Engineer: What surface does this 74-residue minibinder cover on malonate decarboxylase holo-[acyl-carrier-protein] synthase from Rhodoblastus sp.?

Target: MLKVKRCVTPKAKVFRRHDWVYLTDHWRQGLPKTLSRQSRKLLESWIARRRPLVVARRQEGDAPDMLRLGLATPGKQRICVSVSAYAVLLRRPAPLLLEVIENAAKVWPEAMRELTAMIARIAPDTRVYGSLAWQHFAAEPSYCYLRPDSDIDLLFTPQDSAKLGAWIDLLRDFERRWPAPRLDGEIALRNGDFMSWREFAARPRKILVKGAESISLRQIEDIDSLLAARAA

Starting binder: SEIAALFYRKGGVVVLLNSSLRRLVRLLLKSDLSEEDKRRLRRDFPDEDDEFDMSSDVLTIIRRQREKYEEAQR

Modelled complex:
């Protein structure tokens, strides 16, 4: 069963990076004149098959009711489009790794069998973005988002420091044994910002944090405070 | 430098606006980064206006560039 939330809020700030949205038939209203005919065709075909788009990063000055969305193709084309938040039919979170791992198992059968077992035991709430998520939503055999040199892009929202530590240890253990696939990944902070797992695991003095409209360079000691509740 | 000028301080934190990221990548592609790092930037920014996700490799490049600037200022 698809776990989605009915969107009743017109403001774009309720949508986070890595969320997926399904659009109503009115998504074309307000499209930029600069969008190429080829890009329009790709978007129209994708949406006509009732597939979602991913929420992209915002820029400073974006209107409160405007939402930036992305479409990636297997050929590495990236199409960014802005739509009214009122055109969103449904929002859903990024897929769980365990729900979609069979597509990766076709490329790396032994590695994914082990990753499945590790994730199921330690961090079953691990989600995916990137090529594996796109492969899942395309849902057609002719789409080849994953190649042997592809990363698996993981998304984790830790409940506490111990869970985060266990997750990082899991990823390190996997990569020590398996030269492919490489694991990329982001850790969601309680304030809605994100950081790289690999950067955090290296214990740097400062780390870049991806925010809604900016990236910021924060002292590593301040990361615990970013695990606090977002609302003060 | 033009790269350093894209960063600013807000409340003691060094910040790069998402709207400045396109210009930063353009400047980095003209810098003396390795060809491997430039390849990674081009992969994640194939069109300057169409970026909607950024890999950890690009974050690492940006962080290292900022650290080099800060070290040179000591």

Analyst: Mostly strands and neighbouring loops, where hydrophobic patches lie among charged side chains. All structures and outcomes here are computed, with no binding measured. Each mutant is compared with the reference, the best design so far.

Engineer: Take F52->I/S55->N/R63->H. Binder loop residue F52 rests against target V54, A56, G70, L71, R78 and W134, and S55 grazes target D184. R63, in the third helix, meets target L208 and forms a salt bridge with E199. Does the mutant retain, exceed or fall short of the reference's binding?

Analyst: It is predicted to fall far short. I52 makes only a backbone hydrogen bond to target R57, N55 stays peripheral, and H63 meets target K206 and L208 without the bridge. Lost packing and lost charge pairing could both contribute.

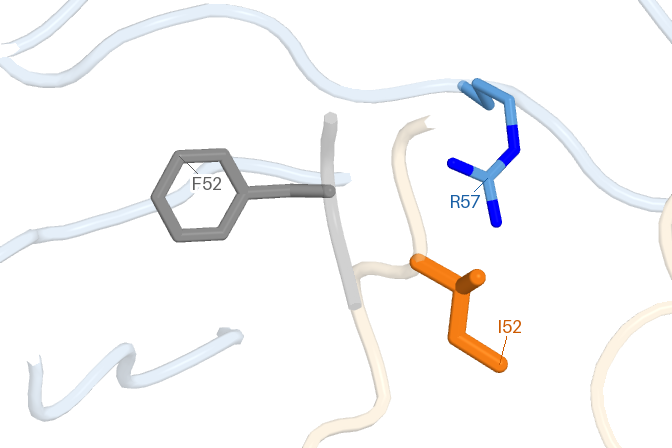
F52->I near target R57, with the old binder laid onto the new pose (old side chain gray, new orange, target blue). Throughout, dashed lines are the polar contacts of just the one model drawn; the text goes by what most predictions agree on, which may be fewer bonds.

Engineer: Is R63->H alone, at that bridge to target E199, harmful or helpful?

Analyst: Very harmful, the predictions suggest. Histidine still touches target L208 and hydrogen-bonds to E199, but binder T60 lets go of E199. A shorter, mostly neutral side chain probably cannot replace arginine's charge pairing.

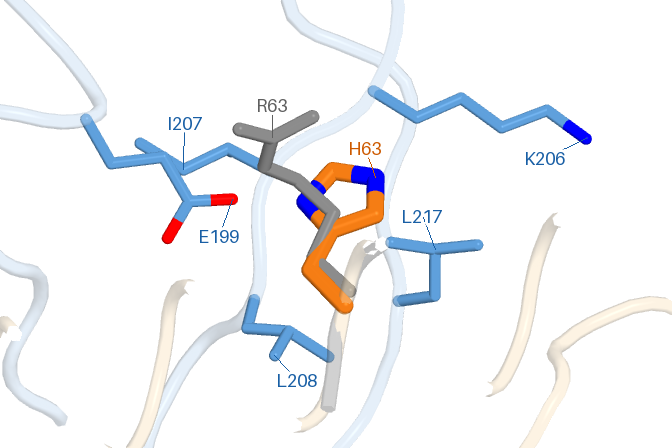
R63->H among target E199, K206, L208 and L217.

Engineer: In N18->L/F52->W/E70->K, binder N18 starts out hydrogen-bonded to the target backbone at R58 and A212, F52 covers its patch, and E70 pairs with target K206. Which binds more tightly, mutant or reference?

Analyst: The reference, by a wide predicted margin. L18 loses those two bonds, W52 gains target C80 but loses L71 and W134, and K70 faces a like charge. Any of these might be responsible.

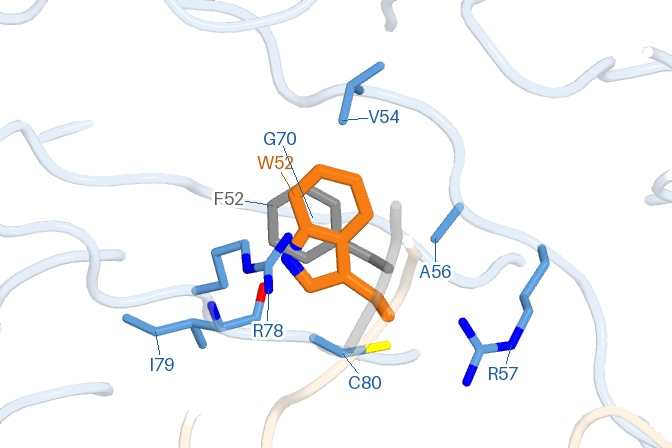
F52->W beside target V54, A56, G70, R78 and C80.

Engineer: Binder L17 touches target E60, S20 has no steady partner, and L59 leans on target L208 and K210. Is L17->K/S20->L/L59->S favourable?

Analyst: No, strongly unfavourable as modelled. None of the new residues holds a contact, and the binder shifts. Losing the hydrophobic bulk of L59 is a plausible cause, though it is not isolated.

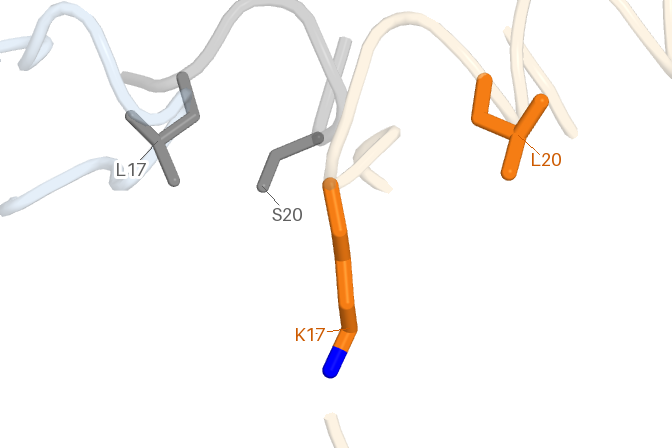
L17->K/S20->L, with the old binder laid onto the new pose and no target residue near enough to draw.

Engineer: How does E70->L look, replacing the third-helix glutamate that bridges to target K206?

Analyst: Poor; predicted binding deteriorates. Leucine finds no lasting partner, and binder L59 slips off target L208. As with lysine here, the acid's attraction to K206 is gone, which likely matters.

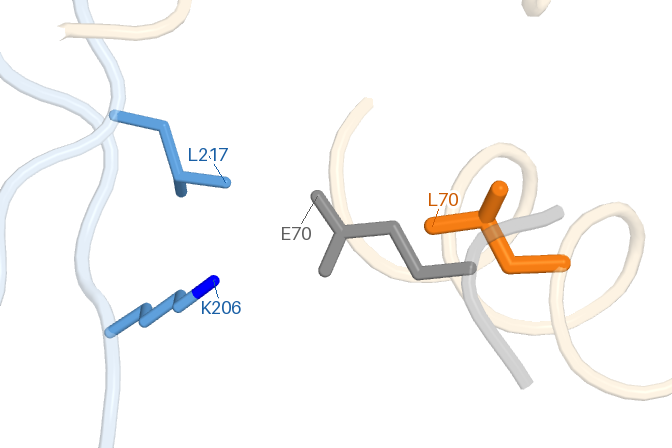
E70->L near target K206 and L217.

Engineer: F52->D alone replaces the ring lying against target V54, L71 and W134. Does it match, exceed or fall short of the reference?

Analyst: It falls far short in the prediction, with no reliable pose from which to read contacts. Burying a charge in that largely hydrophobic patch is probably costly.

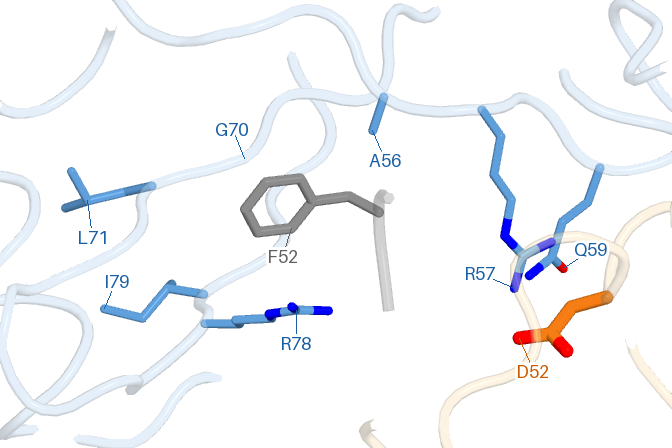
F52->D laid onto the earlier pose, near target A56, G70, L71 and R78.

Engineer: Binder loop residue M54 lies against target K210 and makes a backbone hydrogen bond to it. Is M54->I harmful or helpful?

Analyst: Helpful, by the prediction, so this becomes the reference. Isoleucine keeps the bond and contacts target R57 and I215, while binder F52 gains target C80. The branched, less flexible side chain may steady the loop.

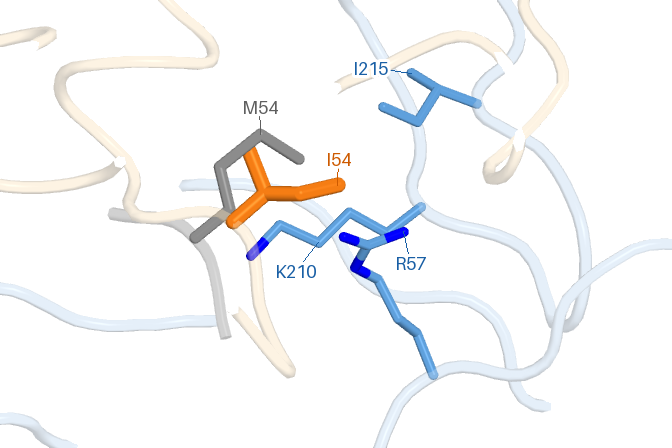
M54->I with target R57, K210 and I215.

Engineer: Consider L17->Q/E51->P/R66->M. Binder L17 touches target E60, while E51 and R66 only brush target R57 and L217, respectively. Which design binds more tightly?

Analyst: The mutant, as computed, and all three replacements join I54 in the reference. Q17 still touches E60, and P51 makes a backbone hydrogen bond to R57. M66, in the third helix, settles against target L208, I215, S216 and L217. That packing may outweigh the lost salt bridge from binder D53 to target K210, though the credit cannot be divided here.

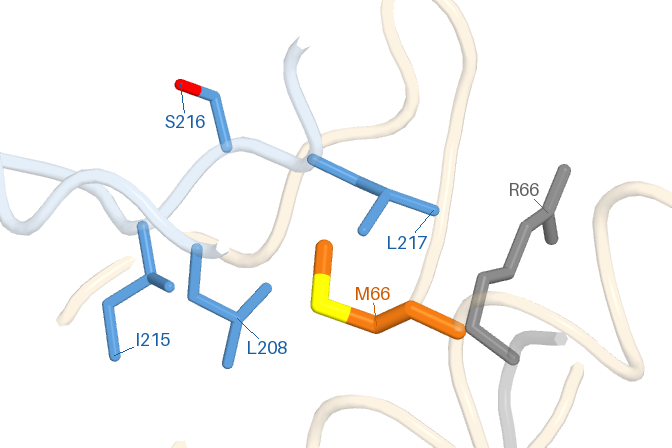
R66->M against target L208, I215, S216 and L217.

Engineer: Is M66->K, replacing the methionine on those four target residues, a favourable change?

Analyst: No, it is predicted to be highly unfavourable. Lysine only grazes target L217, and polar contacts regained elsewhere do not compensate. Since arginine also made little contact, this patch seems to want an uncharged, hydrophobic partner.

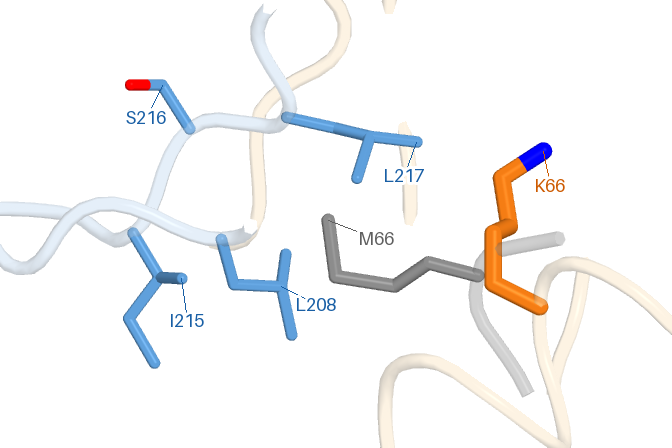
M66->K with target L208, I215, S216 and L217.

Engineer: Binder strand residue V14 pairs backbone to backbone with target L217. How does V14->H look?

Analyst: Poor; modelled binding weakens. The backbone bond survives, but binder M66 loses target L208, and binder S56 loses target R182 and R198. The local contacts do not explain why.

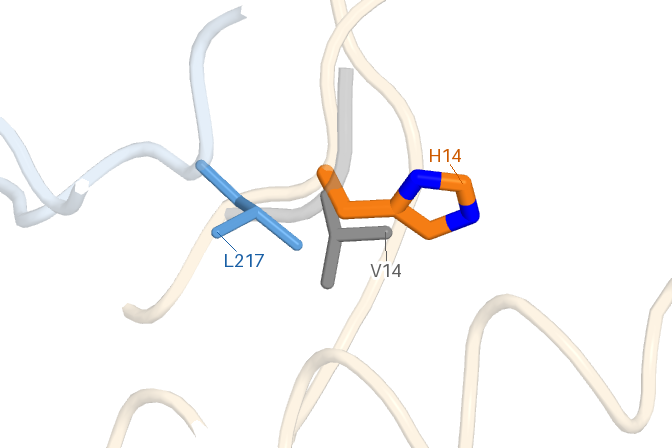
V14->H beside target L217.

Engineer: Binder V15 skims target S214 to S216, R63 bridges to target E199, and E67 touches target L217. Does V15->G/R63->Q/E67->Q retain, exceed or fall short of the reference's binding?

Analyst: It is expected to fall far short. G15 hardly touches the target, Q63 hydrogen-bonds to E199, and Q67 has no steady contact. The binder shifts, breaking the backbone bonds from its V14 and L16 to target L217 and I215. Glycine may loosen the strand, and losing arginine may hurt again.

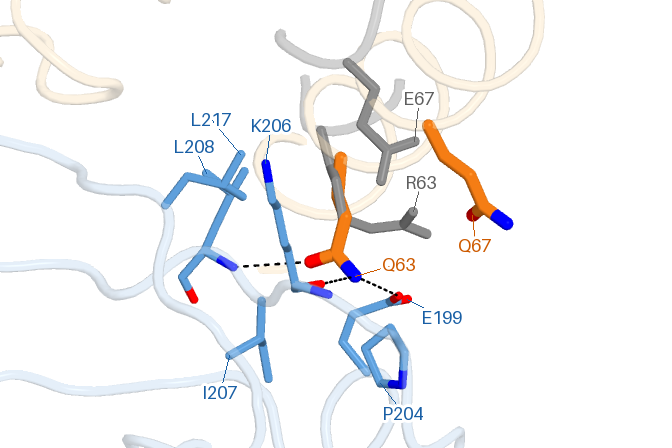
R63->Q/E67->Q near target E199, K206, L208 and L217.

Engineer: Binder V13 contacts target S216 and R218, while loop residues D47 and E48 have no steady partners. Is V13->I/D47->E/E48->D harmful or helpful?

Analyst: Neither, by the prediction, so the reference stays. I13 keeps R218 and the acids remain unengaged. These conservative swaps probably disturb little.

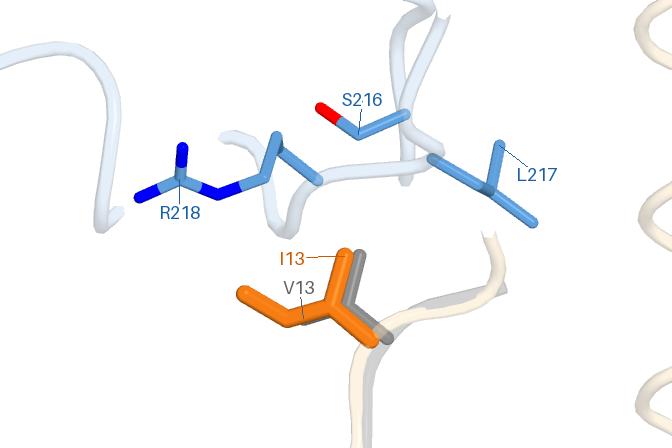
V13->I by target S216, L217 and R218.

Engineer: Take V14->P/F52->L/D53->H. Binder V14 pairs with target L217, F52 covers its patch, and D53 bridges to target R17, touches Y129 and sits near E186. Which design binds more tightly?

Analyst: Neither; they look equivalent as modelled, and the reference stands. P14 keeps the backbone bond and rests on L217, L52 touches only target G70, and H53 keeps Y129. Removing repulsion from E186 might offset the losses, but the contacts do not fully explain this tolerance.

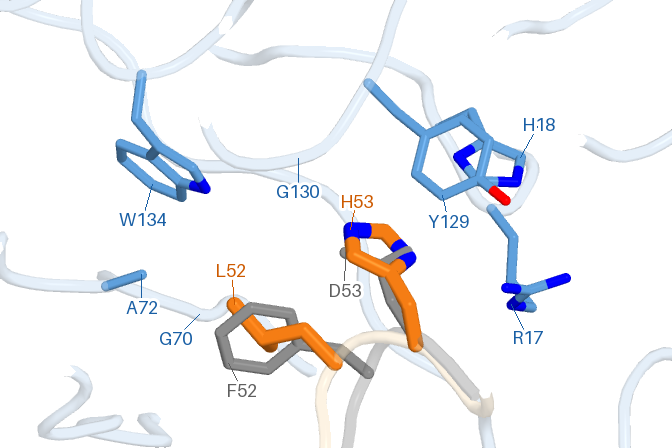
F52->L/D53->H among target R17, G70, Y129 and W134.

Engineer: Is V13->I/D53->I/L59->V favourable? Binder V13 touches target S216 and R218, D53 pairs with target R17, and L59 meets target L208 and K210.

Analyst: Neutral in the prediction, so it is not carried forward. I13 keeps R218, I53 rests on target Y129, and V59 contacts target E199 and L208. Valine seems to preserve packing that serine could not, and the charge of binder D53 again looks dispensable.

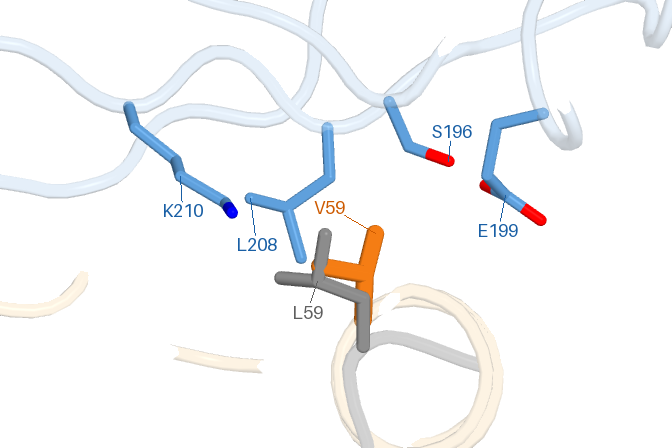
L59->V near target S196, E199, L208 and K210.

Engineer: How does V13->K/Q17->G/E67->D look? Binder V13 lies on target S216 and R218, Q17 on target E60, and E67 on target L217.

Analyst: Unremarkable, with predicted binding about unchanged and the reference kept. K13 touches R218 despite their like charges, while G17 and D67 make only glancing contact. These side chains probably contribute little.

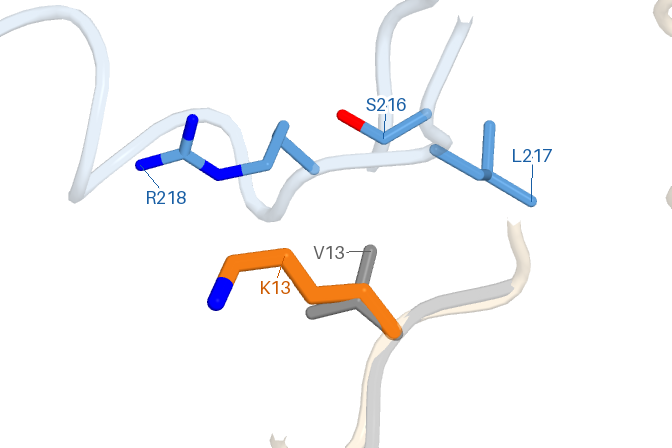
V13->K beside target S216, L217 and R218.

Engineer: Which design is best overall?

Analyst: The one carrying L17->Q/E51->P/M54->I/R66->M. It is predicted to bind better than the start, with a confidently modelled interface.

Final binder: SEIAALFYRKGGVVVLQNSSLRRLVRLLLKSDLSEEDKRRLRRDFPDEDDPFDISSDVLTIIRRQMEKYEEAQR

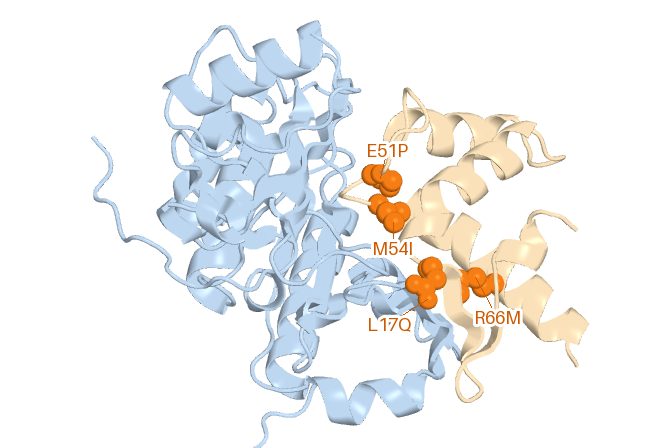
The final complex, with the target pale blue, the binder pale orange and the side chains of L17->Q/E51->P/M54->I/R66->M as orange spheres.

Engineer: What does this target want from a binder?

Analyst: The predictions favour a helix that covers the target patch around L208, I215 and L217 with methionine at binder position 66 and probably leucine or valine at 59. Flanking salt bridges matter too: binder R63 to target E199, and binder E70 to target K206. In the binder loop they favour isoleucine at 54 and a hydrophobic residue at 52, where phenylalanine packs broadly and leucine is tolerated in one combination. The binder strand should keep its backbone pairing with target I215 and L217, while binder positions 13 and 53 appear permissive.

They disfavour aspartate at binder position 52, lysine at 66, histidine at 14, and giving up either flanking bridge. Glycine at 15, leucine at 18, isoleucine or tryptophan at 52 and serine at 59 are suspect, though each appears only alongside other replacements.